The site on this Kazal-like domain-containing protein from Elapidae poses a mixed chemical problem. Nonpolar side chains lie beside a pair of arginines on a helix, while neighbouring loops present aromatic rings, exposed backbone and an acidic tail. A binder has to cover greasy surface without stranding the polar groups around it.

Target sequence: PFLIEASCKNYIAISALWSPVCGTDEKTYSNKCFLCLRNHNRETDIKLIFEDEYCKNYPSKICTLEYRAHCGSDGKTYSNRCAFCNAYIKSGRKLRLRYFGQCVKFEDAED

Starting minibinder, 65 residues: DLDPVIDRSTELIKQIAAMGGMKLLRKRVKKFKKEMAGVSPKYPGYVLRRFLALLEEVHEELKAQ

A model of the two together, with the target as the first chain:
Amino acid sequence: PFLIEASCKNYIAISALWSPVCGTDEKTYSNKCFLCLRNHNRETDIKLIFEDEYCKNYPSKICTLEYRAHCGSDGKTYSNRCAFCNAYIKSGRKLRLRYFGQCVKFEDAED
Amino acid sequence: DLDPVIDRSTELIKQIAAMGGMKLLRKRVKKFKKEMAGVSPKYPGYVLRRFLALLEEVHEELKAQ
């Protein structure tokens, strides 16, 4: 039996419209199925970002000034990896990386 | 090549959500799923391209408001 949860076998992208994941290619996918489809299409092995690994060299007292927004599960936009990862550690490793880019507000009450 | 479809679809869904259109989109996707029920899973490219077209339609409809 096939599981059609977030797999890419049966266009799972349609069943979970916005449940974003971040890939190790530093791209956001609207759902796990799109990441899986990218891997199938390109024969790659892009993984989900795991914050413990992504942030393993943090906290850091000194962050670069480069801007590459990270949207956290707390609804805040972090200016770069360093800012996000420092906040991740400070949160007791509970903050999650929702997607790359500036946070946007979702107006649907049925989330 | 499905890469542009994947990238554009992700961006459109994000934009539709930011425009407050997720209720409309979910309604259209429910209808879309019924239309695609008989399509073989061997052809994900066809379904994904049709899905992208749906996303563009919803996005344009929201912009026209």

Every structure and outcome here is a computed prediction, with no laboratory measurement behind it.

At the start, binder helix 1 runs from target Arg38 and Arg42, past Phe34, to Trp18 and Phe106. Helix 2 meets target Leu17 and the acidic tail, and helix 3 lies against target Ile14, Leu17 and Leu37. Edits are always to the binder, and each design is compared with the parent, the best design so far.

What does Leu2Val do at the beginning of helix 1?

Result: The edit is predicted to be neutral. Leu2 only grazes target Asn41, whereas the shorter valine rests against it, and binder Asp3 gains a backbone hydrogen bond to target Arg38. These adjustments bring no clear advantage, so the parent stays.

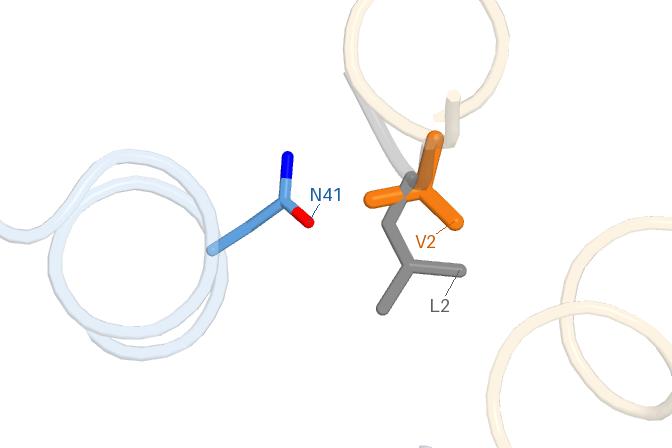
Leu2Val beside target Asn41, with the old side chain gray, the new one orange and target residues blue, as in all the close-ups. These views use one predicted model apiece and draw its polar contacts as dashes; only those that persist from model to model count as bonds in the text.

How do Asp3Thr, Ser9Tyr and Thr10Gln fare together in helix 1?

Result: The modelled interaction gets much weaker, and the binder cannot be placed reliably. In the parent, Asp3 forms salt bridges with target Arg38 and Arg42, Ser9 lies against target Phe34, and Thr10 hydrogen-bonds to the backbone of target Ser30. Lost charge or added bulk could be responsible, but the edits cannot be judged separately.

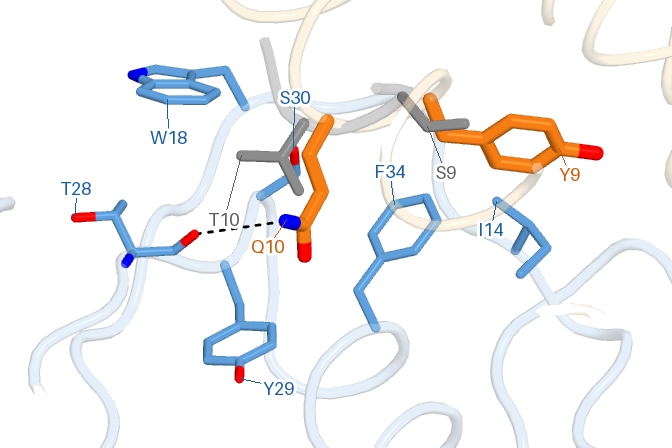
Thr10Gln and Ser9Tyr among target Trp18, Tyr29, Ser30 and Phe34.

What follows from pairing Ile6Ala with Ser9Arg?

Result: The pair is predicted to weaken binding greatly. The parent's Ile6 nestles among target Tyr29, Phe34, Leu37 and Arg38, with Ser9 also on Phe34. Alanine removes most of a nonpolar side chain, while arginine brings a long, charged one to the same patch. Either might disrupt it, though no dependable pose emerges to show how.

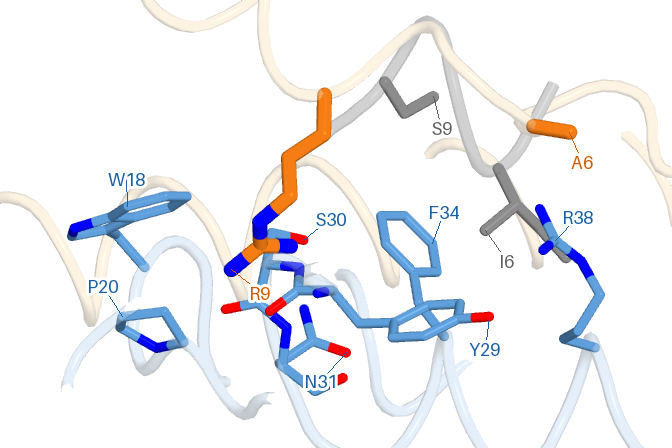
Ile6Ala and Ser9Arg laid onto the earlier design's pose, near target Tyr29, Phe34 and Arg38.

What happens with Asp3Trp in helix 1 and Pro41Leu in a loop?

Result: This design is predicted to be deleterious, and its placement is uncertain. Tryptophan cannot replace the salt bridges from Asp3 to target Arg38 and Arg42. Binder Pro41 has no consistent contact with the target, making lost charge the simpler inference, although an altered loop could also matter.

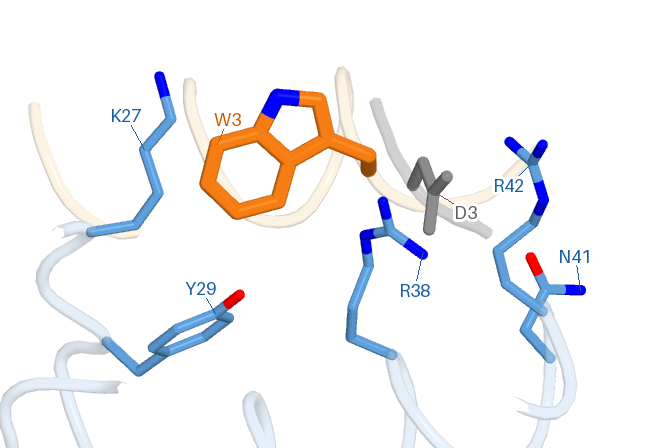
Asp3Trp with target Arg38, Asn41 and Arg42.

How does Ile13Tyr behave on its own?

Result: Predicted binding weakens. Ile13, in helix 1, sits against target Trp18. A longer, flat side chain with a hydroxyl may fit there less well than a branched aliphatic one, but the tyrosine's contacts cannot be assigned with confidence.

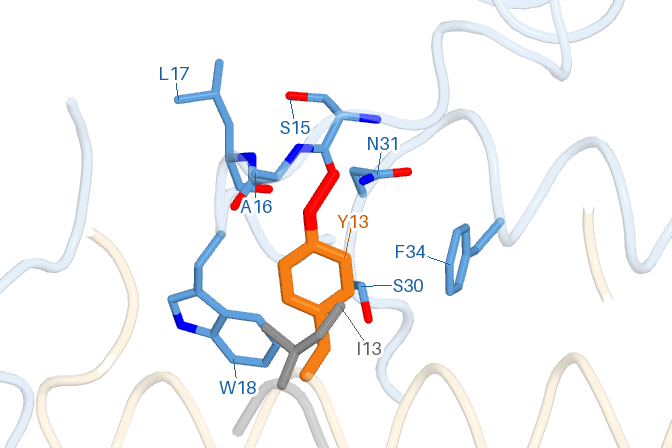
Ile13Tyr near target Ala16, Trp18, Ser30 and Phe34.

What is the effect of Lys14Gln and Ala18Gln, toward the end of helix 1?

Result: The modelled interaction is essentially unchanged, and neither edit is kept. Lys14 touches target Trp18, Tyr99 and Val104, of which glutamine retains only Trp18. Binder residue 18 meets target Val104 before and after. This stretch appears to tolerate uncharged polar side chains.

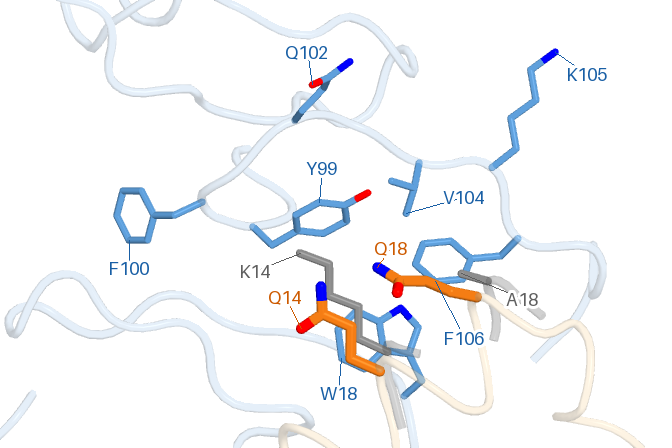
Lys14Gln and Ala18Gln with target Trp18, Tyr99, Val104 and Phe106.

Where do Asp3Asn, Lys23Ser and Ser40Asp lead?

Result: Together they are predicted to weaken binding, leaving the pose in doubt. Asparagine resembles Asp3 in shape but lacks the charge that pairs with target Arg38 and Arg42. Binder Lys23 bonds to target Asp108 through its backbone, which serine also offers, and binder loop residue Ser40 has no regular partner. Suspicion again falls on position 3, though it has not been changed alone.

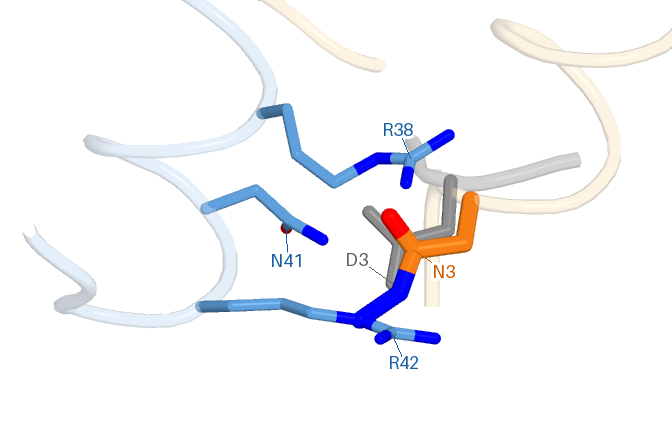
Asp3Asn beside target Arg38, Asn41 and Arg42.

What comes of combining Thr10Gln and Ala18Lys?

Result: The modelled interaction gets stronger, and this design becomes the parent. Gln10 keeps threonine's contacts with target Tyr29 and Ser30, reaches Phe34, and adds hydrogen bonding with Ser30. Lys18 lies on target Phe106, where alanine touched Val104.

The binder also shifts: its Ile13 picks up target Ala16, and its Ile6 trades target Tyr29 and Phe34 for Asn41. The longer reach of either new side chain could explain the gain. Gln10, part of an earlier losing combination, is evidently acceptable in different company.

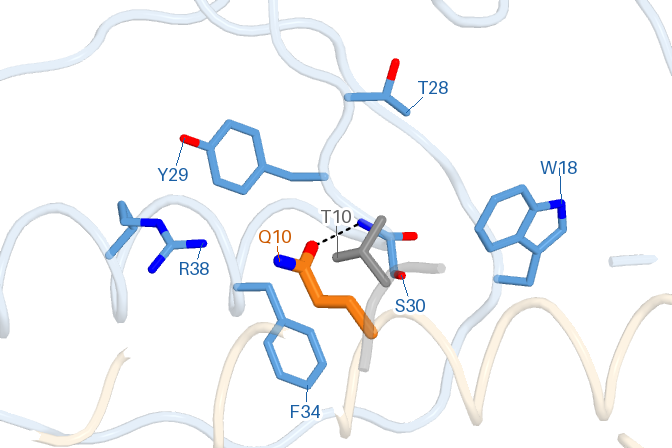
Thr10Gln with target Tyr29, Ser30 and Phe34.

What does Val29Phe do in helix 2?

Result: It is predicted to strengthen binding and is carried forward. Valine scarcely reaches target Ala16, while phenylalanine spreads across target Ile4, Ile14, Ser15 and Ala16. Binder Phe51 also gains contact with target Phe34. The ring plausibly covers a largely nonpolar loop surface that valine leaves open.

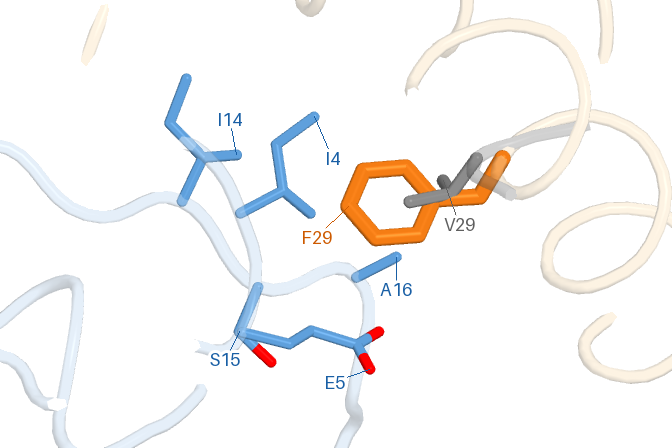
Val29Phe near target Ile4, Ile14, Ser15 and Ala16.

How does the parent respond to Leu2Glu, Ile6Val and Phe51Tyr?

Result: Predicted binding becomes far weaker, with no trustworthy pose. Leu2 is marginal in the parent, but Ile6 touches target Phe34, Leu37, Arg38 and Asn41, and Phe51 in helix 3 touches target Ile14, Ala16 and Phe34. Trimming one nonpolar side chain and adding a hydroxyl to another could both be costly, and the new charge may contribute.

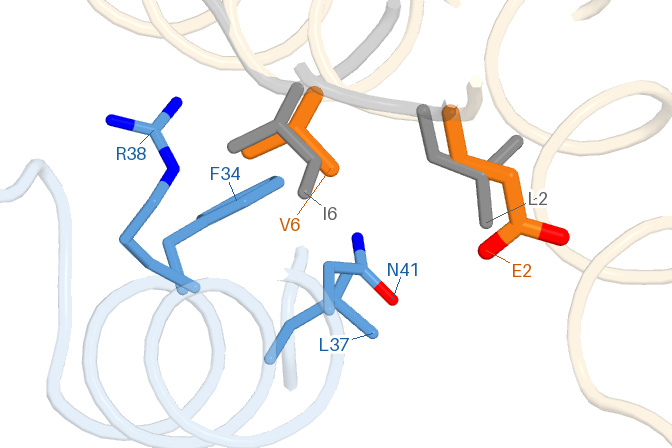
Ile6Val and Leu2Glu with target Phe34, Leu37, Arg38 and Asn41.

What about Ile6Val alone?

Result: The edit is predicted to be deleterious, though less so than the triple change. Valine keeps target Phe34 and Leu37 but no longer reaches Arg38 or Asn41, and binder Asp3 loses its hydrogen bond to that asparagine. One extra carbon seems to help seat helix 1. The triple's larger loss probably involves Leu2Glu, Phe51Tyr or both.

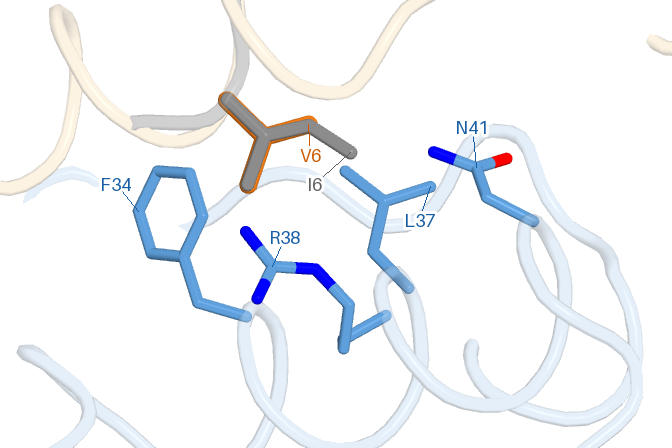
Ile6Val beside target Phe34, Leu37, Arg38 and Asn41.

How do Tyr46Phe and Phe51Leu fare in helix 3?

Result: The modelled interaction gets weaker. Neither residue at position 46 engages the target consistently. Leu51 only brushes target Phe34 and gives up the ring's contacts with target Ile14 and Ala16, while binder Gln10 loses part of its contact with target Ser30. Leucine may be too small to span this patch, although its effect is not isolated.

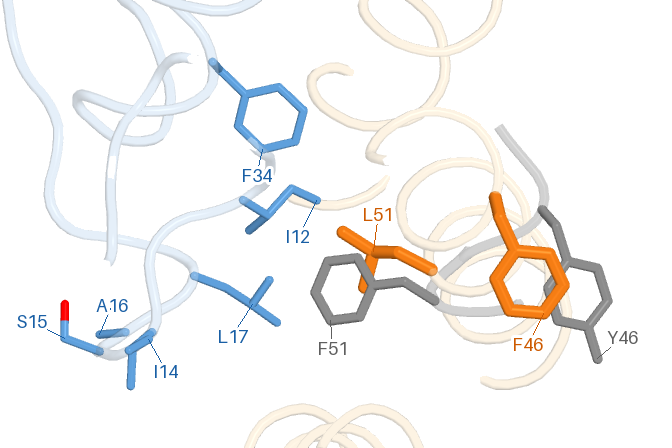
Phe51Leu and Tyr46Phe with target Ile12, Ile14, Ala16 and Phe34.

What is the effect of Gln10Arg?

Result: This single edit is predicted to weaken binding sharply. Gln10 fits against target Tyr29, Ser30 and Phe34 and hydrogen-bonds to the Ser30 backbone. Arginine is longer, its side chain cannot accept hydrogen bonds, and it would bring positive charge near target Arg38. These remain possible causes, since the new pose is unresolved.

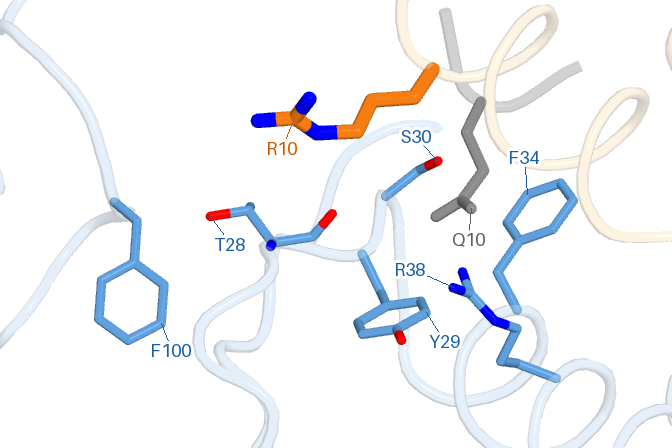
Gln10Arg among target Tyr29, Ser30, Phe34 and Arg38.

What happens when Ile13Glu accompanies Leu25Met?

Result: The pair is predicted to be strongly deleterious. Ile13 contacts target Ala16, Trp18, Ser30 and Phe34. Glutamate keeps the last two and hydrogen-bonds to Ser30, but leaves Ala16 and Trp18. In helix 2, Met25 loses leucine's contact with target Ala16. A new hydrogen bond probably cannot repay the cost of putting a charge in nonpolar surroundings, though methionine may share the blame.

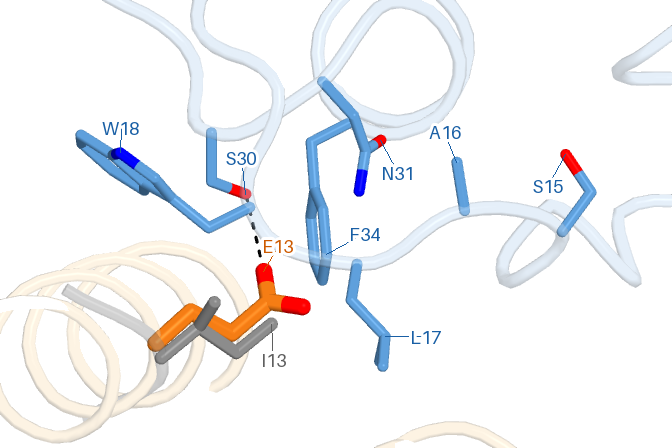
Ile13Glu near target Ala16, Trp18, Ser30 and Phe34.

What do Phe29Pro, Phe32Tyr and Pro44Phe do together?

Result: Predicted binding stays about the same, and the parent is retained. Pro29 gives up the ring's contacts with target Ile4, Ile14, Ser15 and Ala16, and Tyr32 loses target Ile4. In helix 3, Phe44 touches target Ile12, as proline did. The contacts do not explain why these losses cost so little, but Phe29 is dispensable in this combination.

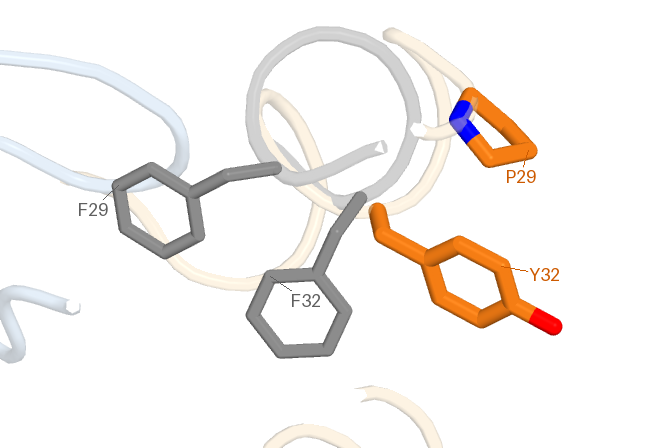
Phe29Pro and Phe32Tyr, with the old binder laid onto the new pose and no target residue near enough to draw.

Where do Asp7Asn in helix 1 and Gly20Ala in the following loop lead?

Result: The modelled interaction gets much weaker. The salt bridge from Asp7 to target Arg38 becomes a hydrogen bond from an uncharged amide. Binder residue 20 only skims the acidic tail in either form, yet binder Met22 loses its backbone hydrogen bond to target Asp108, and binder Lys14 leaves target Phe106. Both lost charge pairing and a less flexible turn are plausible causes.

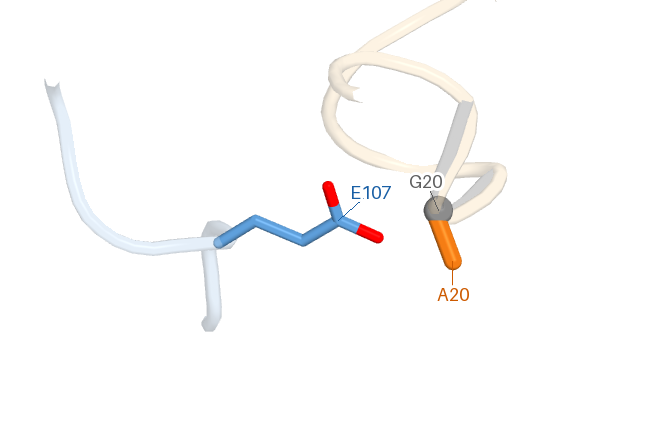
Gly20Ala near target Glu107, with the old binder laid onto the new pose.

How does a design with Asp1Gly, Asp7Ile and Phe29Ser behave?

Result: A large loss of binding is predicted, and no reliable arrangement emerges. Binder Asp1 hardly meets the target, but Ile7 cannot form the salt bridge to target Arg38, and Ser29 lacks the ring that covers target Ile14 through Ala16. Since an earlier design tolerates losing that ring, Asp7Ile is the likelier cause, though unproven.

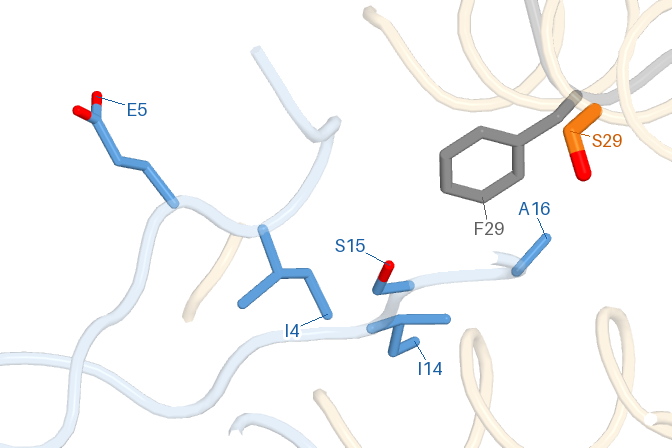
Phe29Ser with target Ile4, Ile14, Ser15 and Ala16.

What follows from Lys18Arg, Arg26His and Pro44Ile?

Result: The combination is predicted to be strongly beneficial, and all three edits are kept. Arg18 retains lysine's contact with target Phe106, adds Val104, and makes a backbone-to-backbone hydrogen bond with target Glu107. In helix 2, Arg26 has no lasting partner, whereas His26 rests on target Ala16 and hydrogen-bonds to its backbone. Ile44 extends proline's contact with target Ile12 to Ile14 and Leu37, as might suit a branched nonpolar side chain. Each helix gains contacts, so no single edit can claim the credit.

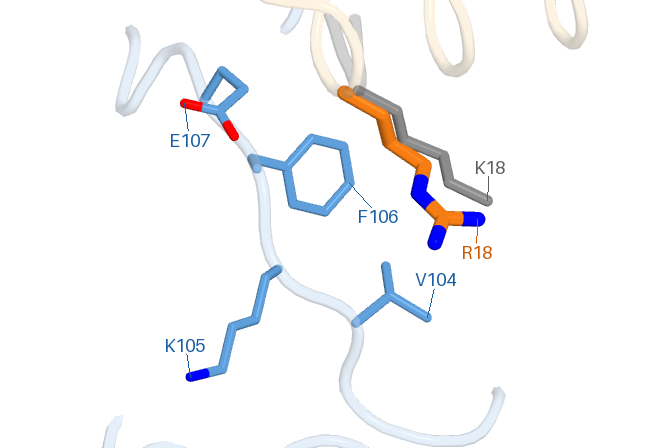
Lys18Arg beside target Val104, Lys105, Phe106 and Glu107.

This design is the best overall, carrying Thr10Gln, Ala18Arg, Arg26His, Val29Phe and Pro44Ile relative to the start. Its interface is confidently modelled, and its predicted binding is far stronger than that of the starting minibinder.

Final sequence: DLDPVIDRSQELIKQIARMGGMKLLHKRFKKFKKEMAGVSPKYIGYVLRRFLALLEEVHEELKAQ

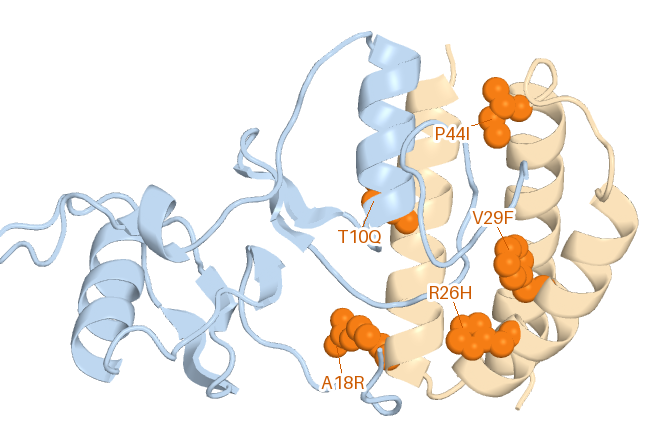
The whole final complex, with the target pale blue, the binder pale orange and side chains that differ from the start as orange spheres.

For this target, the predictions favor a helix 1 whose chemistry changes along its length. Aspartates at binder positions 3 and 7 pair with target Arg38, and the first also with Arg42. Every design that removes either fares worse, though always alongside other edits. Single edits support isoleucine over valine at position 6, against the target helix, isoleucine over tyrosine at 13, against target Trp18, and neutral glutamine over arginine at 10, beside the backbone of target Ser30.

Around target Ile12, Ile14 and Ala16, the predictions favor broad nonpolar cover from binder Phe51 and Phe29, with the latter helpful but not indispensable. Binder Ile44 on that same surface, His26 at the target Ala16 backbone and Arg18 along target Val104 and Phe106 are favored as a group. The changes to avoid are removing the acids that face the arginines, shrinking positions 6 or 51, placing a positive charge at 10, and putting a bulky polar ring or, probably, an acid at 13.